Editing a minibinder against an OsmC-like protein

The target is an OsmC-like protein from Dacrymycetaceae.

Target sequence: MVPPKELGGKGDGHNPEQLFAIGYAACFLGAFRLAAARSHVKLPDTTTVESHVGLGPYGPGFAIAVELNVTVPGKESEKEVVEAAAHTAHNEICPYSNATRGNVDVKLNVKFA

Starting binder sequence: GFEEDLRFIAKRYGGATITFEVEPAKDDEYYLKLVLKDKNGKVVARASSENSPYSKSYIKELKELFKENGFKVED

This is the structural model for those sequences.
């Protein structure tokens, strides 16, 4: 199989997945805070989003896949409301999620470290 | 495009810092992880890509792109 680095392996061409990854993580955090606020839950300032983007073969070309790992320290007692807010952010609010829906495989994980 | 997205992120976090964490891959390439910090130095987002190493020259160009769009860049 063609390894992902052919799209940017030598680094002389534009390789946009890092820009996509950081944009998605940053914008998803904003959508998550908005969804939580609408449900009357204030997320801790230590809340983070880590975006892990993979690039692989898809038919004659390539596709991206995304894993969003959301960490919400100290909110396990509100786990159900916080997880619902994260899914609302993904399903309704985040522009990156809206742009990827039905096209890009996006996995959303919420952790309460 | 991407530059507009970068400017939006920089404005939203009020003086955002982006850290480039690199790890050697094969040949003259590096795996890259980006760490976004807000104006207070708190990590708010991280990004990585699997099996997508970058040349040193591309990483340099990417650092300049972030600087041009309102980020403080750290190594």
């Amino acid at each position: 199989m063609v390894p992902p680095k052919e799209l940017g392996g030598k680094g002389d061409g534009h390789n946009p997945e890092q820009l996509f990854a950081i944009g998605y993580a940053a914008c998803f955090l904003g959508a998550f805070r908005l969804a939580a606020a609408r449900s009357h839950v204030k997320l801790p300032d230590t809340t983070t989003v880590e975006s892990h983007v993979g690039l692989g073969p898809y038919g004659p070309g390539f596709a991206i896949a995304v894993e969003l790992n959301v960490t919400v320290p100290g909110k396990e007692s509100e786990k159900e409301v916080v997880e619902a807010a994260a899914h609302t952010a993904h399903n309704e609010i985040c522009p990156y999620s809206n742009a990827t829906r039905g096209n890009v495989d996006v996995k959303l994980n919420v952790k309460f470290a | 495009g991407f530059e507009e997205d970068l400017r939006f992120i920089a404005k939203r976090y009020g003086g955002a810092t982006i850290t480039f964490e690199v790890e050697p891959a094969k040949d003259d390439e590096y795996y890259l992880k980006l760490v976004l910090k807000d104006k207070n130095g708190k990590v708010v987002a991280r990004a990585s890509s699997e099996n997508s190493p970058y040349s040193k020259s591309y990483i340099k160009e990417l650092k300049e792109l972030f600087k041009e769009n309102g980020f403080k860049v750290e190594d």

None of these binders has been made or tested, so every structure and binding effect described here is a computed prediction.

Is there any binding benefit from R12->A/E29->F? Neither benefit nor harm is predicted, so the starting design stays. Binder R12, in the first helix, only grazes target G30, and alanine makes no lasting contact. Binder position 29, in the second strand, trades a faint touch on target K5 for one on K10. Binder E50 and L65 lose some packing, at no apparent net cost.

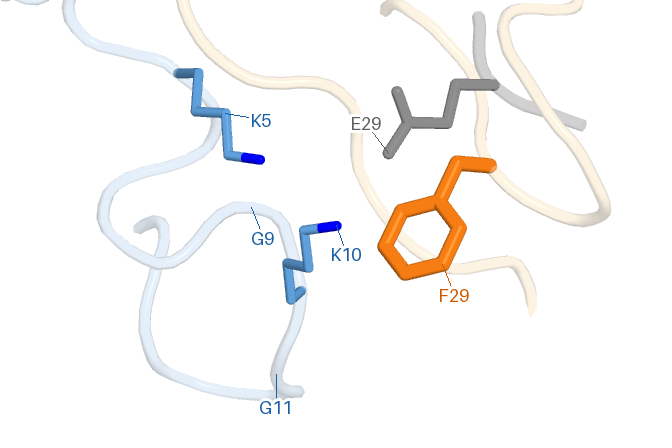
E29->F near target K5, G9, K10 and G11, with the old side chain gray, the new one orange and target residues blue. Each close-up shows one of several predicted models, with close polar atoms joined by dashes; a bond that most other predictions lack is treated as absent in the text.

Would I regret ordering S55->G? Not really; predicted binding is about the same, and the edit is left out. This binder loop serine merely brushes target D12. Glycine gives up that touch while binder Y58 gains contact with target G13, so the serine seems to contribute little.

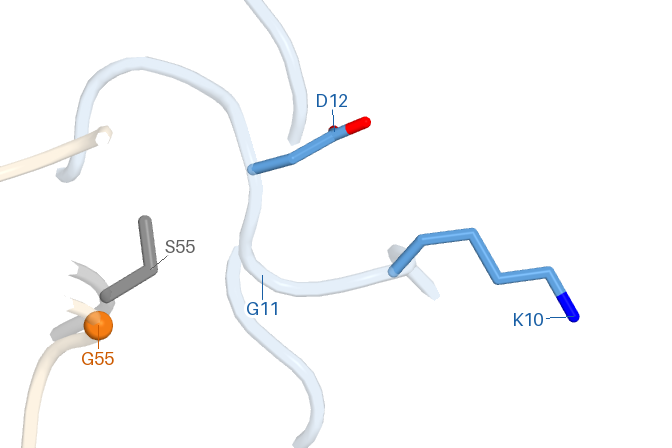
S55->G near target K10, G11 and D12.

How does I9->P affect recognition of the target? Recognition is predicted to suffer, and the edit is dropped. Binder I9 rests against target A26 from the first helix, whereas the proline variant has no reliable placement. Proline lacks a backbone NH and probably distorts the helix while removing a hydrophobic contact.

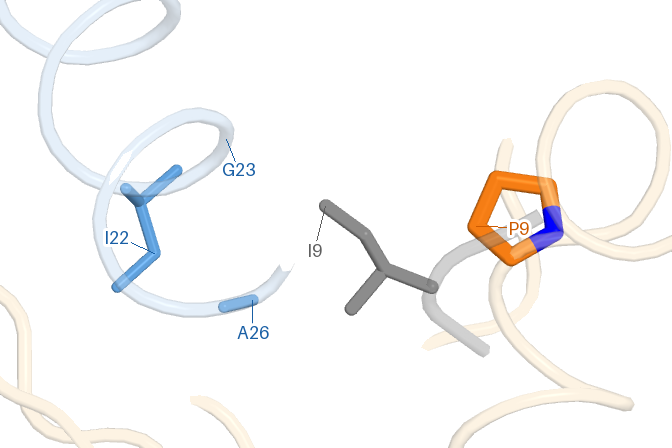
I9->P overlaid on the earlier design's pose, beside target I22, G23 and A26.

What would you anticipate from D5->Q? Essentially no predicted change, so D5 stays. From the binder's first helix, aspartate and glutamine both hydrogen-bond to target Y96, suggesting that the bond needs no negative charge. A new salt bridge between binder K42 and target D45 brings no evident gain.

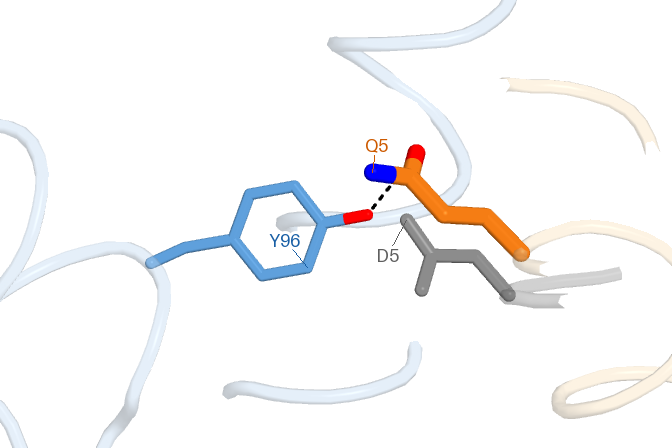
D5->Q beside target Y96.

Does L32->I offer any benefit? It is computed to be neutral and is not kept. In the binder's second strand, either side chain lies against target Q18, although the backbone hydrogen bond to Q18 disappears with isoleucine. A similarly sized hydrophobic group appears to suffice.

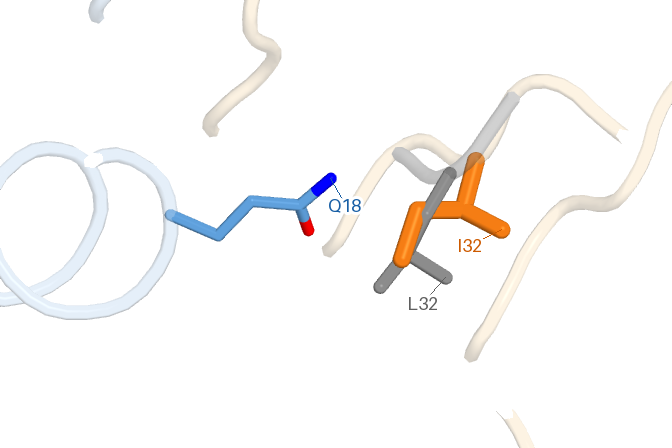
L32->I beside target Q18.

Is L36->F an order I would regret? Probably; modelled binding gets worse, and leucine stays. Binder L36, also in the second strand, only skims target I22 and A26. With phenylalanine the complex cannot be placed with confidence, perhaps because the ring crowds the interface or the binder's own core.

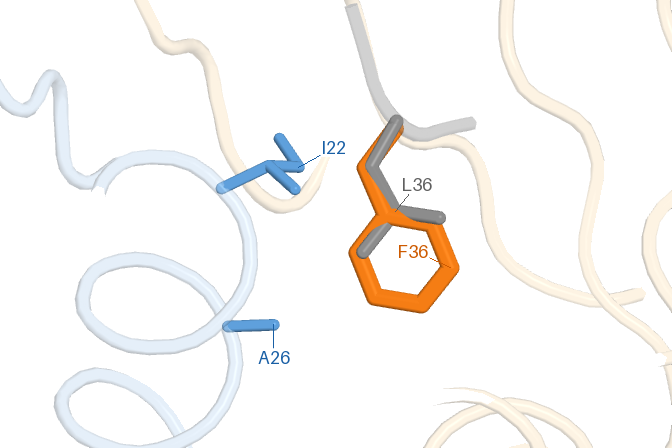
L36->F near target I22 and A26.

What does A47->I do to recognition? It is expected to weaken it, so the edit is discarded. Binder A47, in the third strand, nestles against A21 and I22 of a target helix. The isoleucine variant finds no convincing arrangement, suggesting room for a methyl group but not a larger, branched side chain.

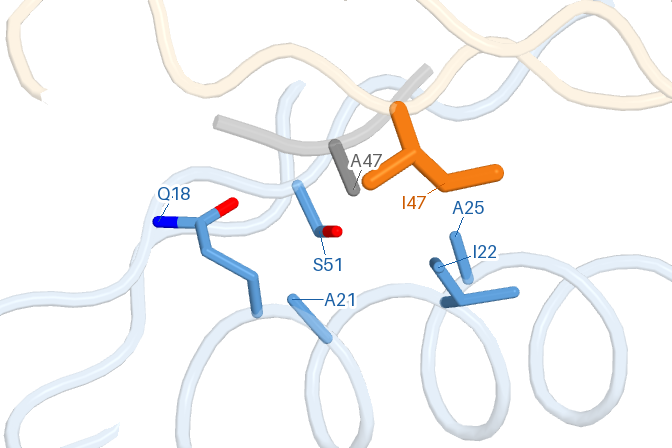
A47->I among target Q18, A21, I22, A25 and S51.

If you tried S48->I, what would you expect? A predicted improvement, making this the best design so far. Binder S48 pairs its backbone with target S51 and V53 and hydrogen-bonds to target H52. Isoleucine keeps the pairing and replaces the H52 bond with packing against target E50 and H52. Its branched shape favors strands, so it may both steady the pairing and cover more surface.

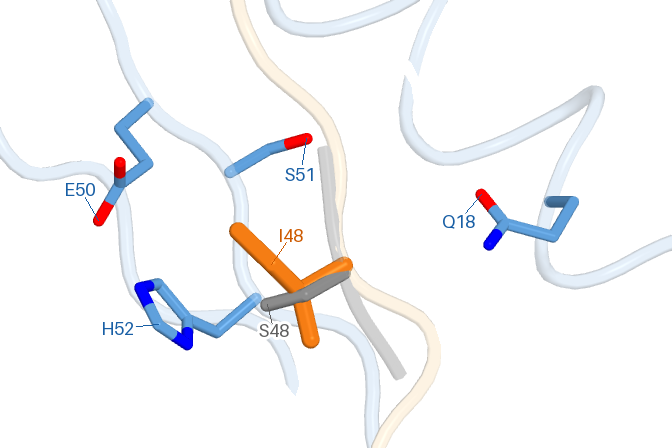
S48->I with target Q18, E50, S51 and H52.

Is there anything to gain from S49->V? Yes, a predicted benefit, and it joins I48 in the best design so far. Serine at this third-strand position of the binder contacts target Q18, while valine reaches E17 as well. Both target residues are polar, but their methylene groups plausibly make a good resting place for a small nonpolar side chain.

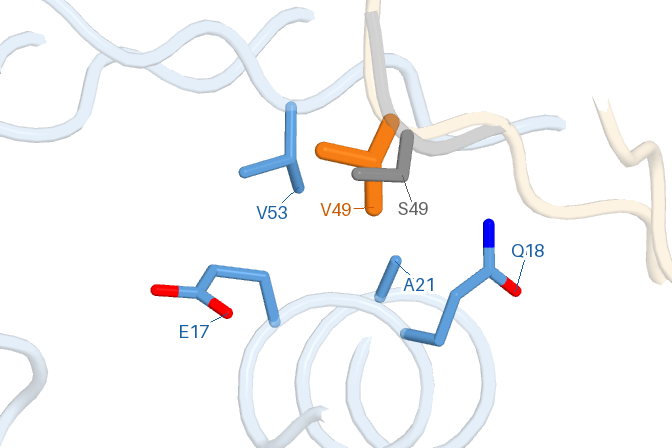
S49->V with target E17, Q18, A21 and V53.

Would I regret K33->S/L34->Y/V49->E/L65->K? Very likely; predicted binding is far worse, and the set is dropped. Beforehand, binder K33 forms a salt bridge with target E50, while binder L34, V49 and L65 lean on target Q18 and I22, E17 and Q18, and L19, respectively. Afterward no dependable complex emerges. Glutamate beside target E17 and lysine against target L19 both look unfavorable, but neither can be singled out.

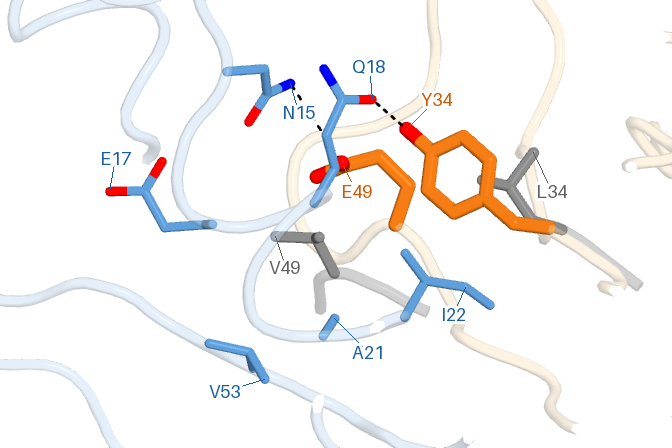
V49->E and L34->Y with target N15, E17, Q18, A21, I22 and V53.

How is recognition affected by F8->M/Y58->E? It improves in the prediction, and both edits enter the best design so far. Binder position 8, in the first helix, has no persistent target contact either way. In the second helix, binder Y58 lies against target H14 and N15 and hydrogen-bonds to the N15 backbone, whereas glutamate just grazes target K10 and G11. These contacts do not explain the gain, and either edit could be responsible.

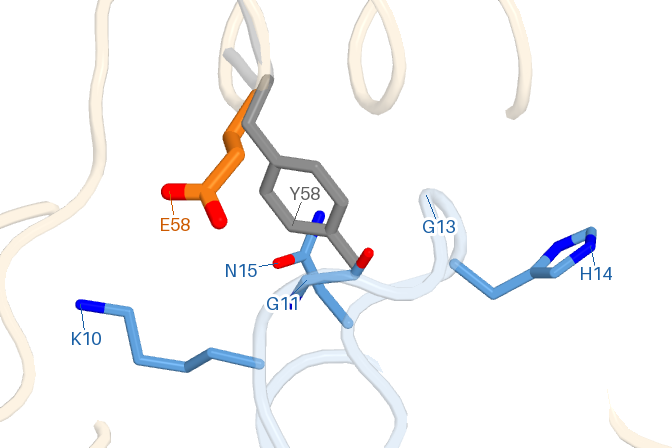
Y58->E near target K10, G11, G13, H14 and N15.

What outcome would you anticipate for L34->G? A predicted decline, so leucine is retained. Binder L34 covers target Q18 and I22 from the second strand, while glycine hardly reaches Q18. Binder L32 and Y54 also lose their contacts with Q18, though binder I9 picks up target G23. Removing the side chain probably leaves a cavity and loosens its neighbors.

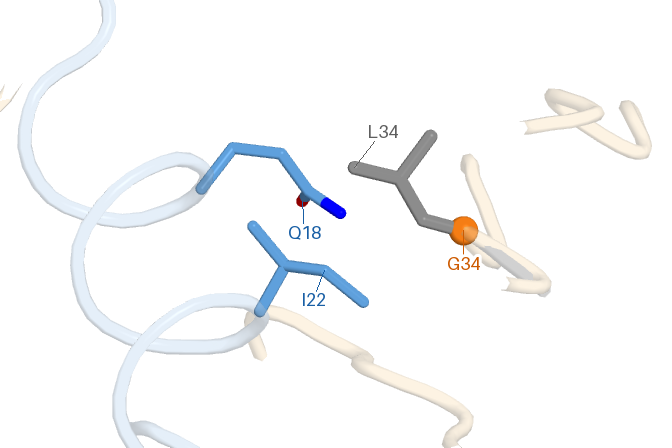
L34->G beside target Q18 and I22.

Does binding benefit from F2->L/L32->G/E58->D/E61->Q? No, the set is a large predicted liability and is discarded. Binder position 2 shifts from target L19 and F20 to P16 and L19, and positions 58 and 61 remain marginal. Glycine at binder position 32 loses target Q18, and elsewhere binder I18 loses target I22 and binder A47 its backbone bond to Q18. The glycine is a plausible culprit, since isoleucine is tolerated there, but it is not tested alone.

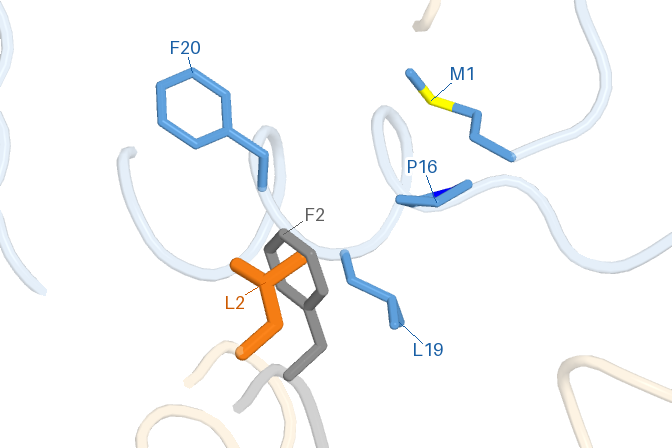
F2->L near target M1, P16, L19 and F20.

Might I regret ordering I18->L/K33->L/Y54->F/F66->W? Very probably; computed binding falls sharply, and none is kept. Binder I18 and F66 normally press on target I22, with F66 also on L19. Binder K33 pairs with target E50, and binder Y54 hydrogen-bonds to target Q18. The variant has no trustworthy pose. It removes the charge and hydroxyl behind those polar links and reshapes hydrophobic contacts, so the cause remains open.

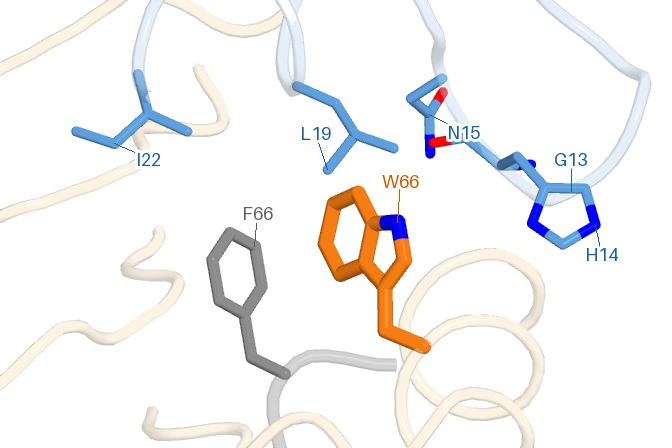
F66->W overlaid on the earlier design's pose, with target G13, H14, N15, L19 and I22.

What happens to recognition with L36->E/R46->Q/V49->T/E58->Q? It is predicted to suffer badly, so the best design so far stands. Binder Q46 preserves the strand pairing, Q58 stays peripheral, and T49 keeps its packing while adding hydrogen bonds to target Q18. However, binder L32 and Y54 lose their hold on Q18, and binder E36 brings a charge near nonpolar target I22 and A26. Either change might outweigh the new bonds, though no edit is isolated.

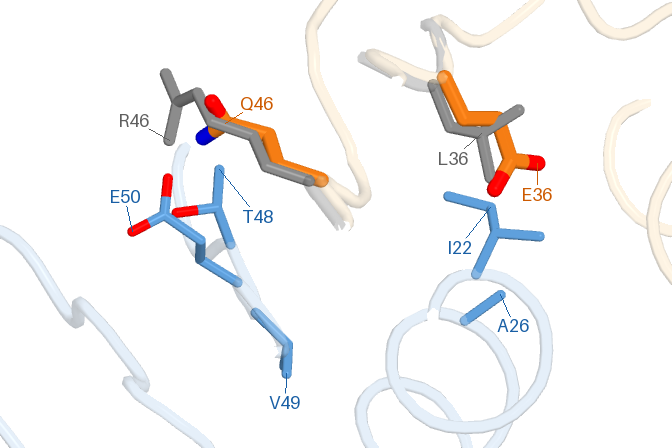
R46->Q and L36->E with target I22, A26, T48, V49 and E50.

What would you expect of E50->L? Essentially no change in modelled binding, so glutamate stays. Leucine in this binder loop keeps the backbone bond to target V53 and extends packing from target H52 and V53 to G54. The hydrogen bond to H52 goes, as does binder I48's contact with target E50, so gains and losses may cancel.

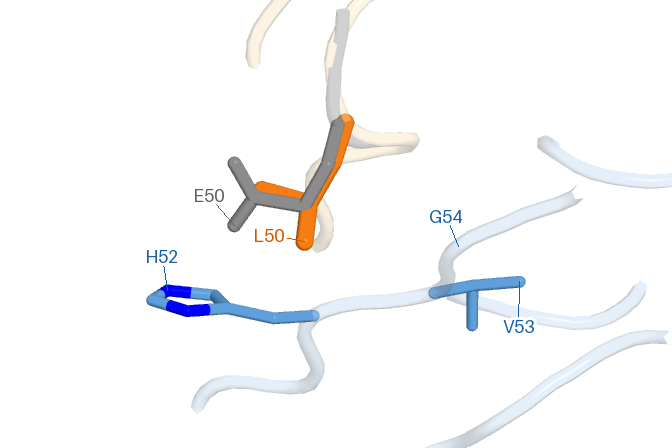
E50->L beside target H52, V53 and G54.

Is there any benefit from F2->S/K42->N/V44->L/P53->I? Yes, a predicted one, and the whole set is carried forward. Binder position 2 lets go of target L19 and F20, loop position 53 loses a backbone bond to target K10, and N42 only brushes target D45 and T46. Binder L44, like valine, touches target L29 and pairs with target V49. Elsewhere, binder D5 gains packing with target Y96, and binder A45 with target A26. A subtle reseating may help, but no single edit can take the credit.

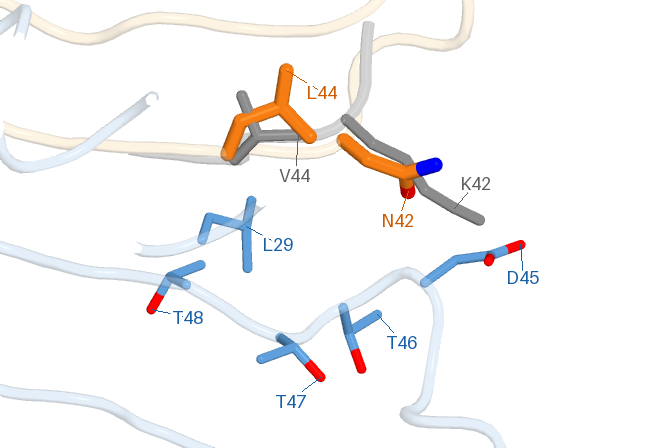
V44->L and K42->N with target L29, D45, T46, T47 and T48.

This design is the best overall, with a confidently modelled interface and far better predicted binding than the start. It carries F2->S/F8->M/K42->N/V44->L/S48->I/S49->V/P53->I/Y58->E.

Final binder sequence: GSEEDLRMIAKRYGGATITFEVEPAKDDEYYLKLVLKDKNGNVLARAIVENSIYSKSEIKELKELFKENGFKVED

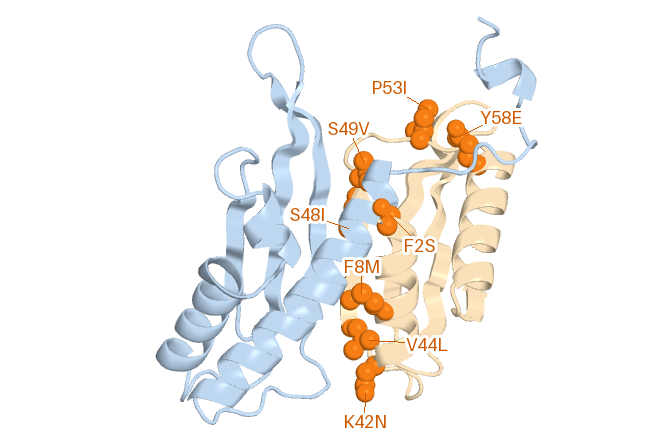
The whole final complex, with the target pale blue, the binder pale orange and side chains that differ from the start shown as orange spheres.

For this target, the predictions favor a binder strand, positions 44 to 50, whose backbone pairs with target V49, S51 and V53. Along it they favor a small residue at binder position 47 and branched nonpolar side chains at 48 and 49. Hydrophobic side chains at binder positions 9, 32, 34, 62, 65 and 66 cover the target helix around Q18, L19, I22 and A26. Binder position 5 accepts aspartate or glutamine facing target Y96. The links from binder K33 to target E50 and binder Y54 to target Q18 persist, though neither is tested alone.

The predictions argue against proline at binder position 9, added bulk at 36 or 47, and glycine at 34. Less certainly, because the edits come in groups, they discourage glycine at 32 and charges at 36, 49 or 65.